# Designing a minibinder against a Streptomyces glycine-rich domain protein

The target is a glycine-rich domain-containing protein from Streptomyces, and the sequence used here may cover just one domain of it.

Target sequence: MLTVSDLISPAAFLSVVGTVQDANPGMDGGMAQRIASEGLKFVVACAKMPDVALAPSRVVDEGWHALILHTKAYEELCASLGDFVHHYPATTRTTTTR

The binding site combines a helical surface with neighbouring loops. On the target, Met31, Ile35, Phe42 and Ala45 offer nonpolar patches among the charged Arg34, Glu38, Lys41 and Lys48. A loop running from Met49 to Ser57 leads to Arg58, Val59 and Val60, and the N-terminal Met1 and Leu2 also join the site.

The binder has 82 residues and meets the target with three helices and a loop.

Starting binder: MKIKSVEEVFQALSKYFDELFADNPSDFSLNVIIHSVLAAAGEGAEEIRERIDEVEEEYISDEISEDEFRSEIESIIDEFFQ

The predicted pose of the binder on its target:
Amino acid sequence: MLTVSDLISPAAFLSVVGTVQDANPGMDGGMAQRIASEGLKFVVACAKMPDVALAPSRVVDEGWHALILHTKAYEELCASLGDFVHHYPATTRTTTTR
Amino acid sequence: MKIKSVEEVFQALSKYFDELFADNPSDFSLNVIIHSVLAAAGEGAEEIRERIDEVEEEYISDEISEDEFRSEIESIIDEFFQ
Repeated sequence: MLTVSDLISPAAFLSVVGTVQDANPGMDGGMAQRIASEGLKFVVACAKMPDVALAPSRVVDEGWHALILHTKAYEELCASLGDFVHHYPATTRTTTTR
Repeated sequence: MKIKSVEEVFQALSKYFDELFADNPSDFSLNVIIHSVLAAAGEGAEEIRERIDEVEEEYISDEISEDEFRSEIESIIDEFFQ
């Protein structure tokens, strides 16, 4: 079972939270933390379920966008997961039809 | 993806999310699962996904309470999945 601290340093995570807040002026810090965490969870799910085409909600996609902007942390996260999770505009998902 | 009922796919993804993470799936994680099922259903489901996104936007903007958020999502699901 995975936690946020298993996946990303506390400093990097707080930076991602700040990016979420910057994109949503006036947003409560607790909500920004939830959104960043959900974006992180989405990336992990994509990497761990390569046979399933997952689609994010817009809110979760905001957390994912915020995470991607921290490119070093994102690269390290994907490396630790063993797969680079690509974000494509409009619709993003991992599909493994065989 | 294998052909399964929408409900069976939802339950399988929910269980898998539970097994990956230490915490119970959040409402946002459950809505991702719903989005994923709807995206697989194709074009007819796009309006449903938009309605769910709008309710989430209201919730994160404090325009509706958590209880209202959950109730509205439930209503959307019931309307389209019975």

Every structure and binding effect here comes from computational prediction, with nothing measured in the lab. Each design adds substitutions to the parent, meaning the best design so far, and is judged against it.

## F28N + A40Y

The F28N + A40Y variant is predicted to perform far worse than the parent. In helix 2 of the binder, Phe28 lies against the target's Met31, Arg34, Glu38 and Val59, whereas the small, polar Asn28 only grazes target Lys41. The binder shifts, and its Ser26 and Ser29 lose their hydrogen bonds to Glu38. Position 40 makes no steady contact either way, so the missing ring is the likelier cause.

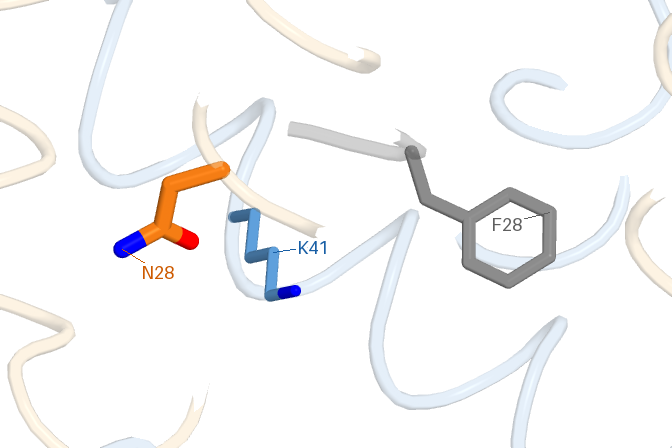
F28N beside target Lys41, with the old binder laid onto the new pose; close-ups show the old side chain in gray, the new one in orange and target residues in blue. The close-ups each come from a single predicted structure, whose polar contacts are dashed; only those that persist from model to model count as bonds in the text.

## Y16Q + S36Y

The binder bearing Y16Q + S36Y is expected to engage the target less tightly than the parent does. In helix 1, Gln16 keeps the contact with target Met49 but gives up Lys48. In helix 2, Ser36 sits against target Leu54 and hydrogen-bonds to the Ala55 backbone. Tyr36 touches Ala53 instead, perhaps because it is too long for that niche. Backbone hydrogen bonds to target Leu2 and a salt bridge to Arg58 also disappear.

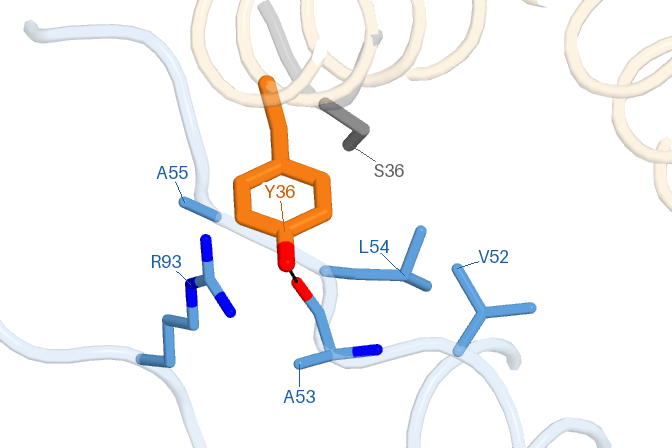
S36Y near target Val52, Ala53, Leu54 and Ala55.

## S36T + E56V

S36T + E56V is predicted to reduce affinity sharply. The variant has no reliable placement on the target, so its contacts cannot be read. Threonine preserves the hydroxyl at binder position 36, but valine cannot make the side-chain hydrogen bond that helix 3's Glu56 offers target Ser57. That makes E56V the more plausible culprit.

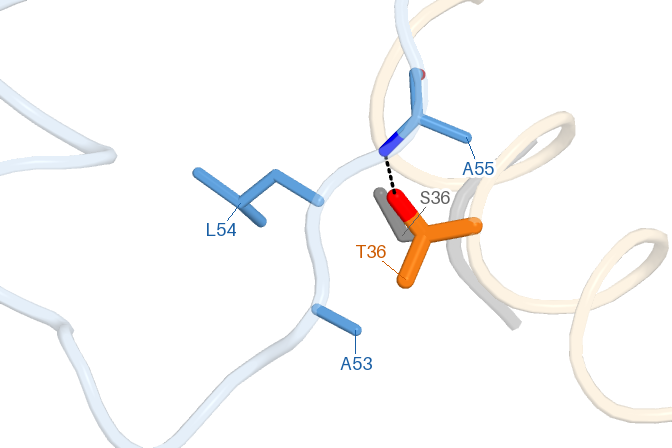
S36T with target Ala53, Leu54 and Ala55.

## D18E + A22L

Introduced into the binder, D18E + A22L gives a predicted affinity that is essentially conserved. Binder Asp18 only brushes target Met1, and Glu18 makes no steady contact. In the loop after helix 1, Leu22 trades Ala22's backbone hydrogen bond with target Leu2 for packing against Met1. These small changes may cancel out, and the parent stays.

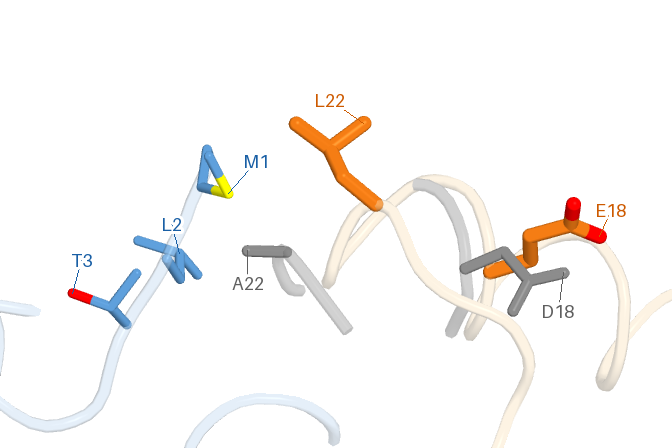
A22L and D18E near target Met1, Leu2 and Thr3.

## F17Q + E50A + E56D + I60L

F17Q + E50A + E56D + I60L is a setback for modelled binding. Binder Phe17 covers the target's Ala45 and Met49, nonpolar surface that Gln17 leaves behind. Leu60 abandons Ile60's contacts with target Met27, Met31 and Ile35 as the binder shifts. Asp56 still hydrogen-bonds to target Ser57, and Ala50 gives up only a faint contact with Arg58. Lost hydrophobic packing probably explains much of the decline.

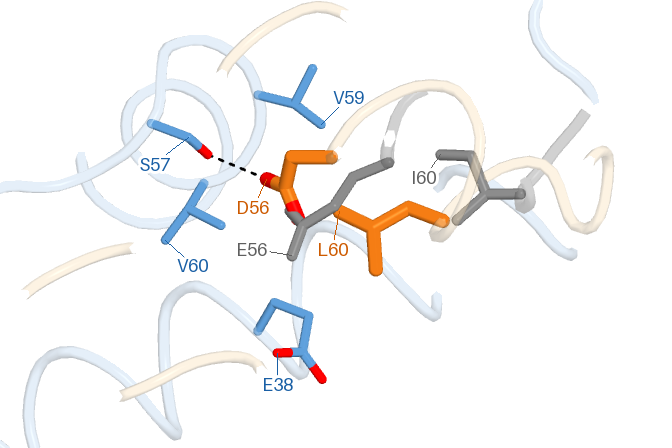
I60L and E56D with target Glu38, Ser57, Val59 and Val60, the old binder laid onto the new pose.

## A22G + S36T

The predicted effect of A22G + S36T on affinity is detrimental. Binder Gly22 loses the backbone hydrogen bond to target Leu2, and Thr36 only skims Val52, Ala53 and Leu54, without the bond to Ala55. The binder moves, and its Phe28 and Tyr59 both leave target Met31. The cost may lie in this overall displacement, which cannot be pinned on either substitution.

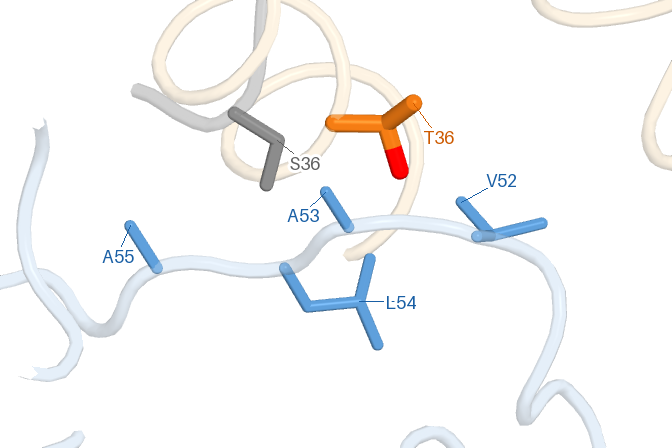
S36T beside target Val52, Ala53, Leu54 and Ala55.

## F21Y + F28H

Against the target, the F21Y + F28H variant performs far worse than the parent in the prediction. Binder Tyr21 keeps Phe21's contact with target Lys41 but loses Val44, and His28 makes no steady contact at all. As with Asn28, the pose shifts and hydrogen bonds to target Glu38 vanish. The recurring pattern suggests that position 28 needs a large nonpolar ring.

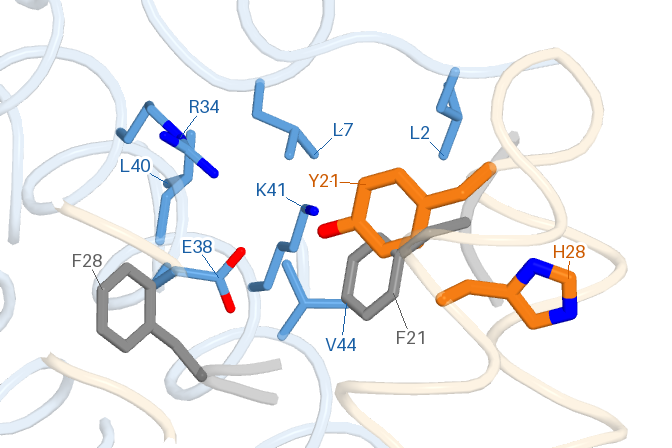
F21Y and F28H with target residues including Arg34, Glu38, Lys41 and Val44.

## Y16Q + E19K + S29T + S36T

The binder bearing Y16Q + E19K + S29T + S36T is predicted to engage the target more tightly than the parent does. Binder Thr29 keeps the hydrogen bond to target Glu38, and this time Thr36 holds both Leu54 and the Ala55 backbone. Gln16 retains Met49, Lys19 stays marginal beside Met1, and binder Phe17 gains a contact with Leu54.

Threonine may help by adding a methyl group while keeping the hydroxyl. However, S36T and Y16Q also appear in poorer designs, so the credit belongs to the combination. All four substitutions are carried forward.

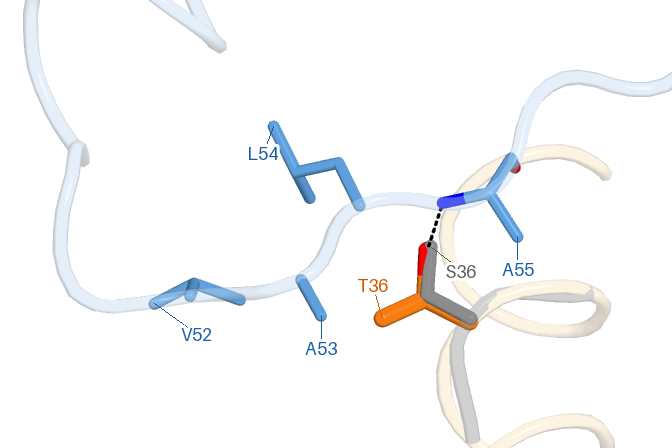
S36T alongside target Val52, Ala53, Leu54 and Ala55.

## V32I + Y59F

Compared with the new parent, V32I + Y59F is predicted to reduce affinity. Binder Ile32 touches the target's Phe42 and Val60, just as valine does. Phe59 stays against target Met31 and Arg34 but lacks the hydroxyl to hydrogen-bond with that arginine. Although binder Glu66 gains a salt bridge to Arg34, the missing bond or extra bulk at position 32 may outweigh it.

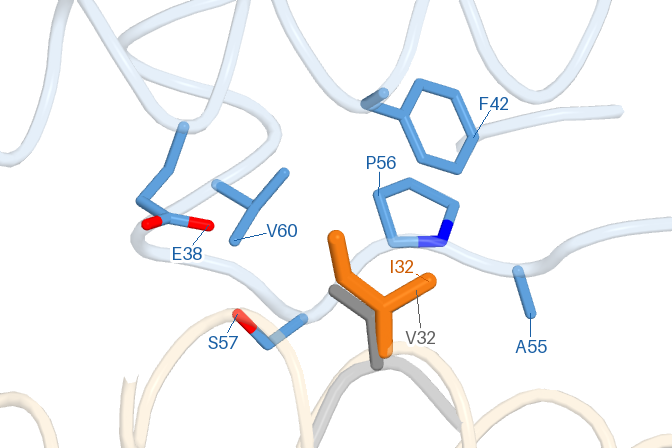
V32I with target residues including Phe42 and Val60.

## F17K + F21D + A22I + I60K

F17K + F21D + A22I + I60K gives a computed affinity that is severely compromised. Binder Lys17 and Ile22 make no steady contact, and Asp21 leaves target Lys41 and Val44 for Met1. Lys60 finds a hydrogen bond to target Asn24 and a salt bridge to Glu62, but loses Met31 as the pose shifts. Putting charges at three hydrophobic contact positions probably costs much more than those bonds repay.

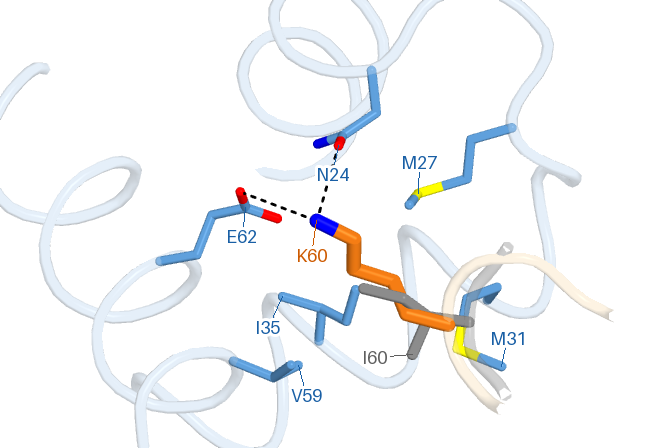
I60K among target Asn24, Met27, Met31, Ile35, Val59 and Glu62.

## A22G + I60V

A22G + I60V is an improvement for predicted binding. Binder Val60, one carbon smaller than isoleucine, still reaches the target's Met27, Met31, Ile35 and Val59. Gly22 gives up its backbone bond to target Leu2, but binder Phe21 now rests against that leucine. A more flexible loop or an easier fit at position 60 could be responsible, though A22G accompanied a decline earlier. Both substitutions join the parent.

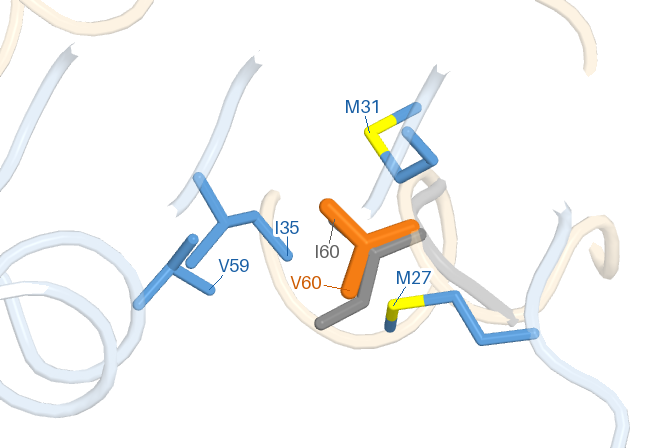
I60V against target Met27, Met31, Ile35 and Val59.

## A12S + I48T

The expected effect of A12S + I48T on affinity is beneficial. Neither position 12 in the binder's helix 1 nor position 48 in helix 3 touches the target steadily, before or after, so the contacts do not explain the gain. Both substitutions are kept.

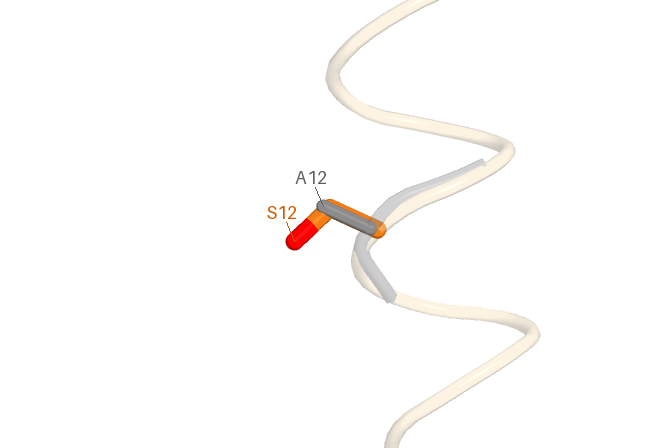
A12S, with no target residue close enough to be drawn.

## D53Q + E56W

The D53Q + E56W variant is predicted to perform far worse than the parent, and it cannot be placed on the target with confidence. Binder Asp53 normally forms a salt bridge with target Arg58 and hydrogen-bonds to its backbone, while Glu56 bonds to Ser57. Removing both carboxylates and adding a bulky ring likely undoes this polar attachment.

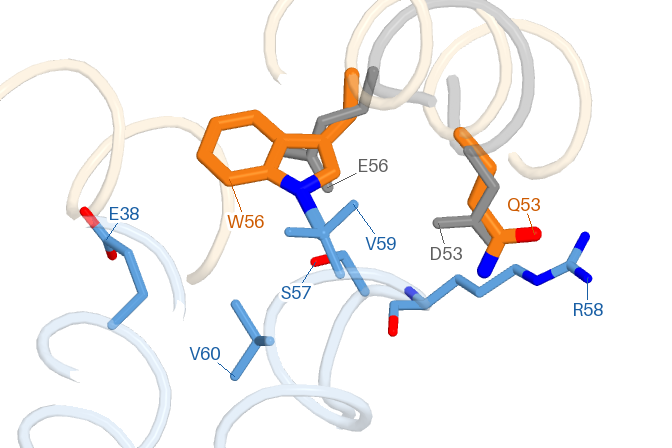
D53Q and E56W near target Ser57, Arg58, Val59 and Val60.

## G22Q + R49P + D53F + E56L

The binder bearing G22Q + R49P + D53F + E56L is expected to engage the target much less tightly, and again its position is uncertain. Binder Gly22 and Arg49 have only glancing contacts to lose, but proline may disrupt helix 3. Phe53 and Leu56 also put nonpolar groups where acids meet target Arg58 and Ser57. Either problem could account for the drop.

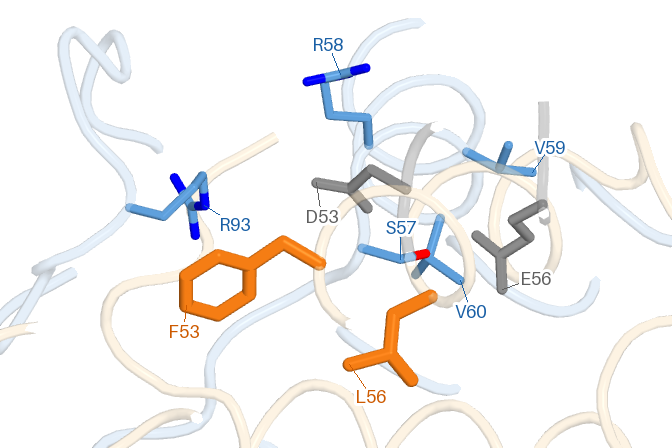
D53F and E56L near target Ser57, Arg58 and Val59, with the variant laid onto the earlier design's pose.

## F17L + T29N

F17L + T29N is predicted to reduce affinity greatly. Binder Phe17 spans the target's Ala45, Met49 and Leu54, while Leu17 hardly reaches the first two. Asn29 loses the hydrogen bond to target Glu38. Both substitutions keep their broad chemical class, which suggests that size and geometry matter too.

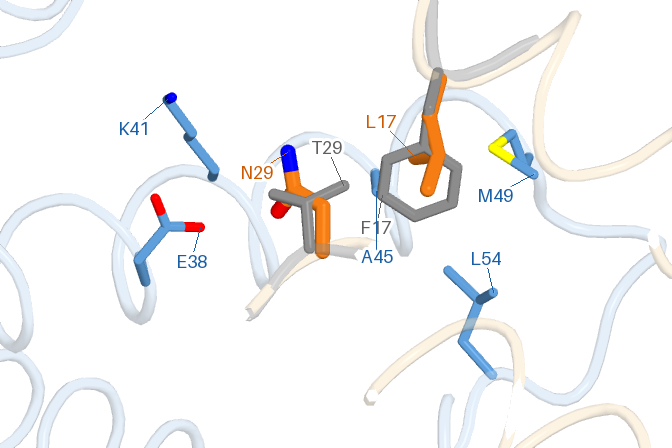
F17L and T29N with target Glu38, Lys41, Ala45, Met49 and Leu54.

## D53L + Y59E

With D53L + Y59E, modelled affinity is heavily compromised. Binder Leu53 still touches target Arg58 but forms neither the salt bridge nor the hydrogen bond. Glu59 pairs with target Arg34 yet leaves Met31, and binder Val60 loses Met27 and Ile35. The new charge pair apparently cannot replace the old one and the surrounding packing.

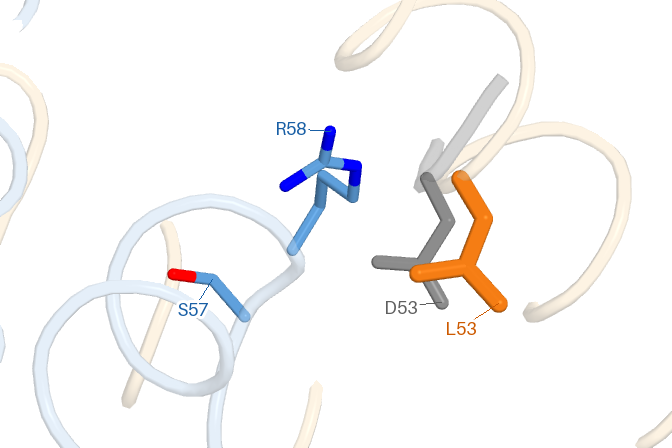
D53L beside target Ser57 and Arg58.

## L13K + R49K + D53Q + E57D

L13K + R49K + D53Q + E57D is a major setback for predicted binding. Binder Lys13 keeps target Val52 and adds a salt bridge to Asp51, while Lys49 loses only faint contacts. Asp57 preserves the salt bridge that the parent's Glu57 makes with target Arg58, but Gln53 merely rests against that arginine. An acid at position 57 seems to be no replacement for Asp53.

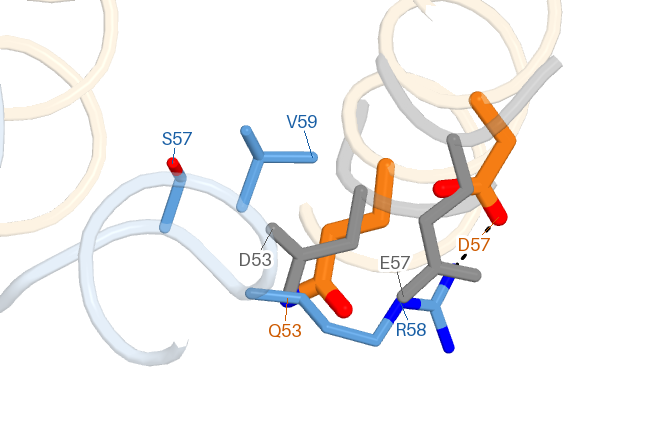
D53Q and E57D with target Ser57, Arg58 and Val59.

## G22E + A39V

The predicted effect of G22E + A39V on affinity is detrimental. Binder Glu22 settles against target Met1, and Val39, like the alanine before it, only brushes Ala55. The contacts offer no clear reason for the decline.

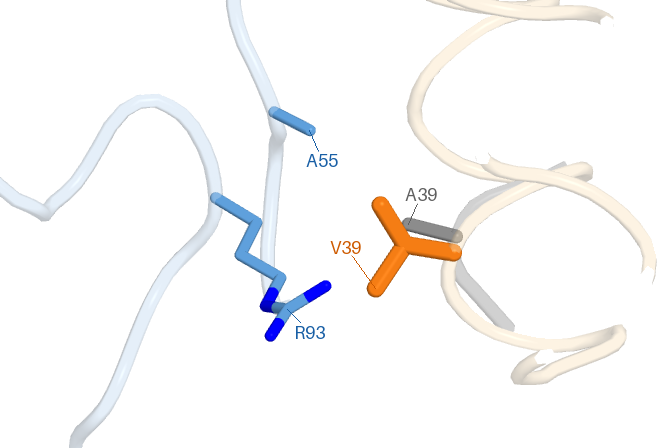
A39V near target Ala55 and Arg93.

## The best design

The best design carries A12S + Y16Q + E19K + A22G + S29T + S36T + I48T + I60V. It is predicted to bind far better than the starting binder, with a confidently modelled interface.

Final binder: MKIKSVEEVFQSLSKQFDKLFGDNPSDFTLNVIIHTVLAAAGEGAEETRERIDEVEEEYVSDEISEDEFRSEIESIIDEFFQ

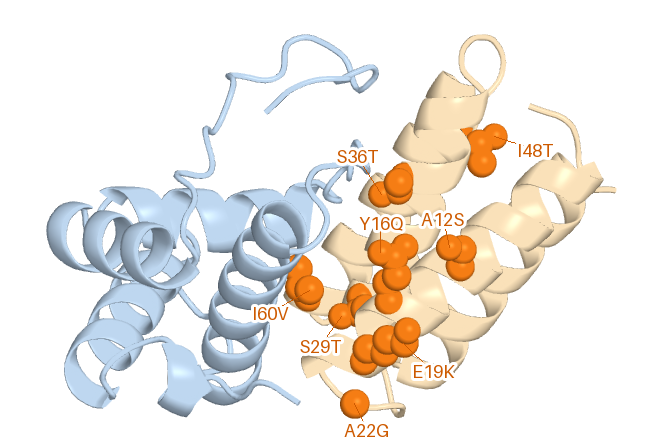
The whole final complex, with the target in pale blue, the binder in pale orange and side chains that differ from the start as orange spheres.

## What this target wants

Because substitutions always come in groups, the lessons for individual positions are inferences. The predictions favor phenylalanine at binder positions 17, 21 and 28, covering the target's Ala45, Met49 and Leu54, its Leu2, Lys41 and Val44, and the patch around Met31, respectively. Compact valines suit binder position 32, against target Phe42 and Val60, and position 60, against Met27, Met31, Ile35 and Val59.

They also favor small hydroxyl-bearing side chains at binder positions 26 and 29 for target Glu38, and at 36 for the Ala55 backbone. On helix 3, they favor Asp53 for target Arg58, an acid at 56 for Ser57, and Tyr59 for both Met31 and Arg34.

The predictions argue against shrinking or charging the aromatic contacts, placing a bulky ring at position 36, and removing the acids at 53 and 56. In these models, a new salt bridge does not make up for losing the established contacts.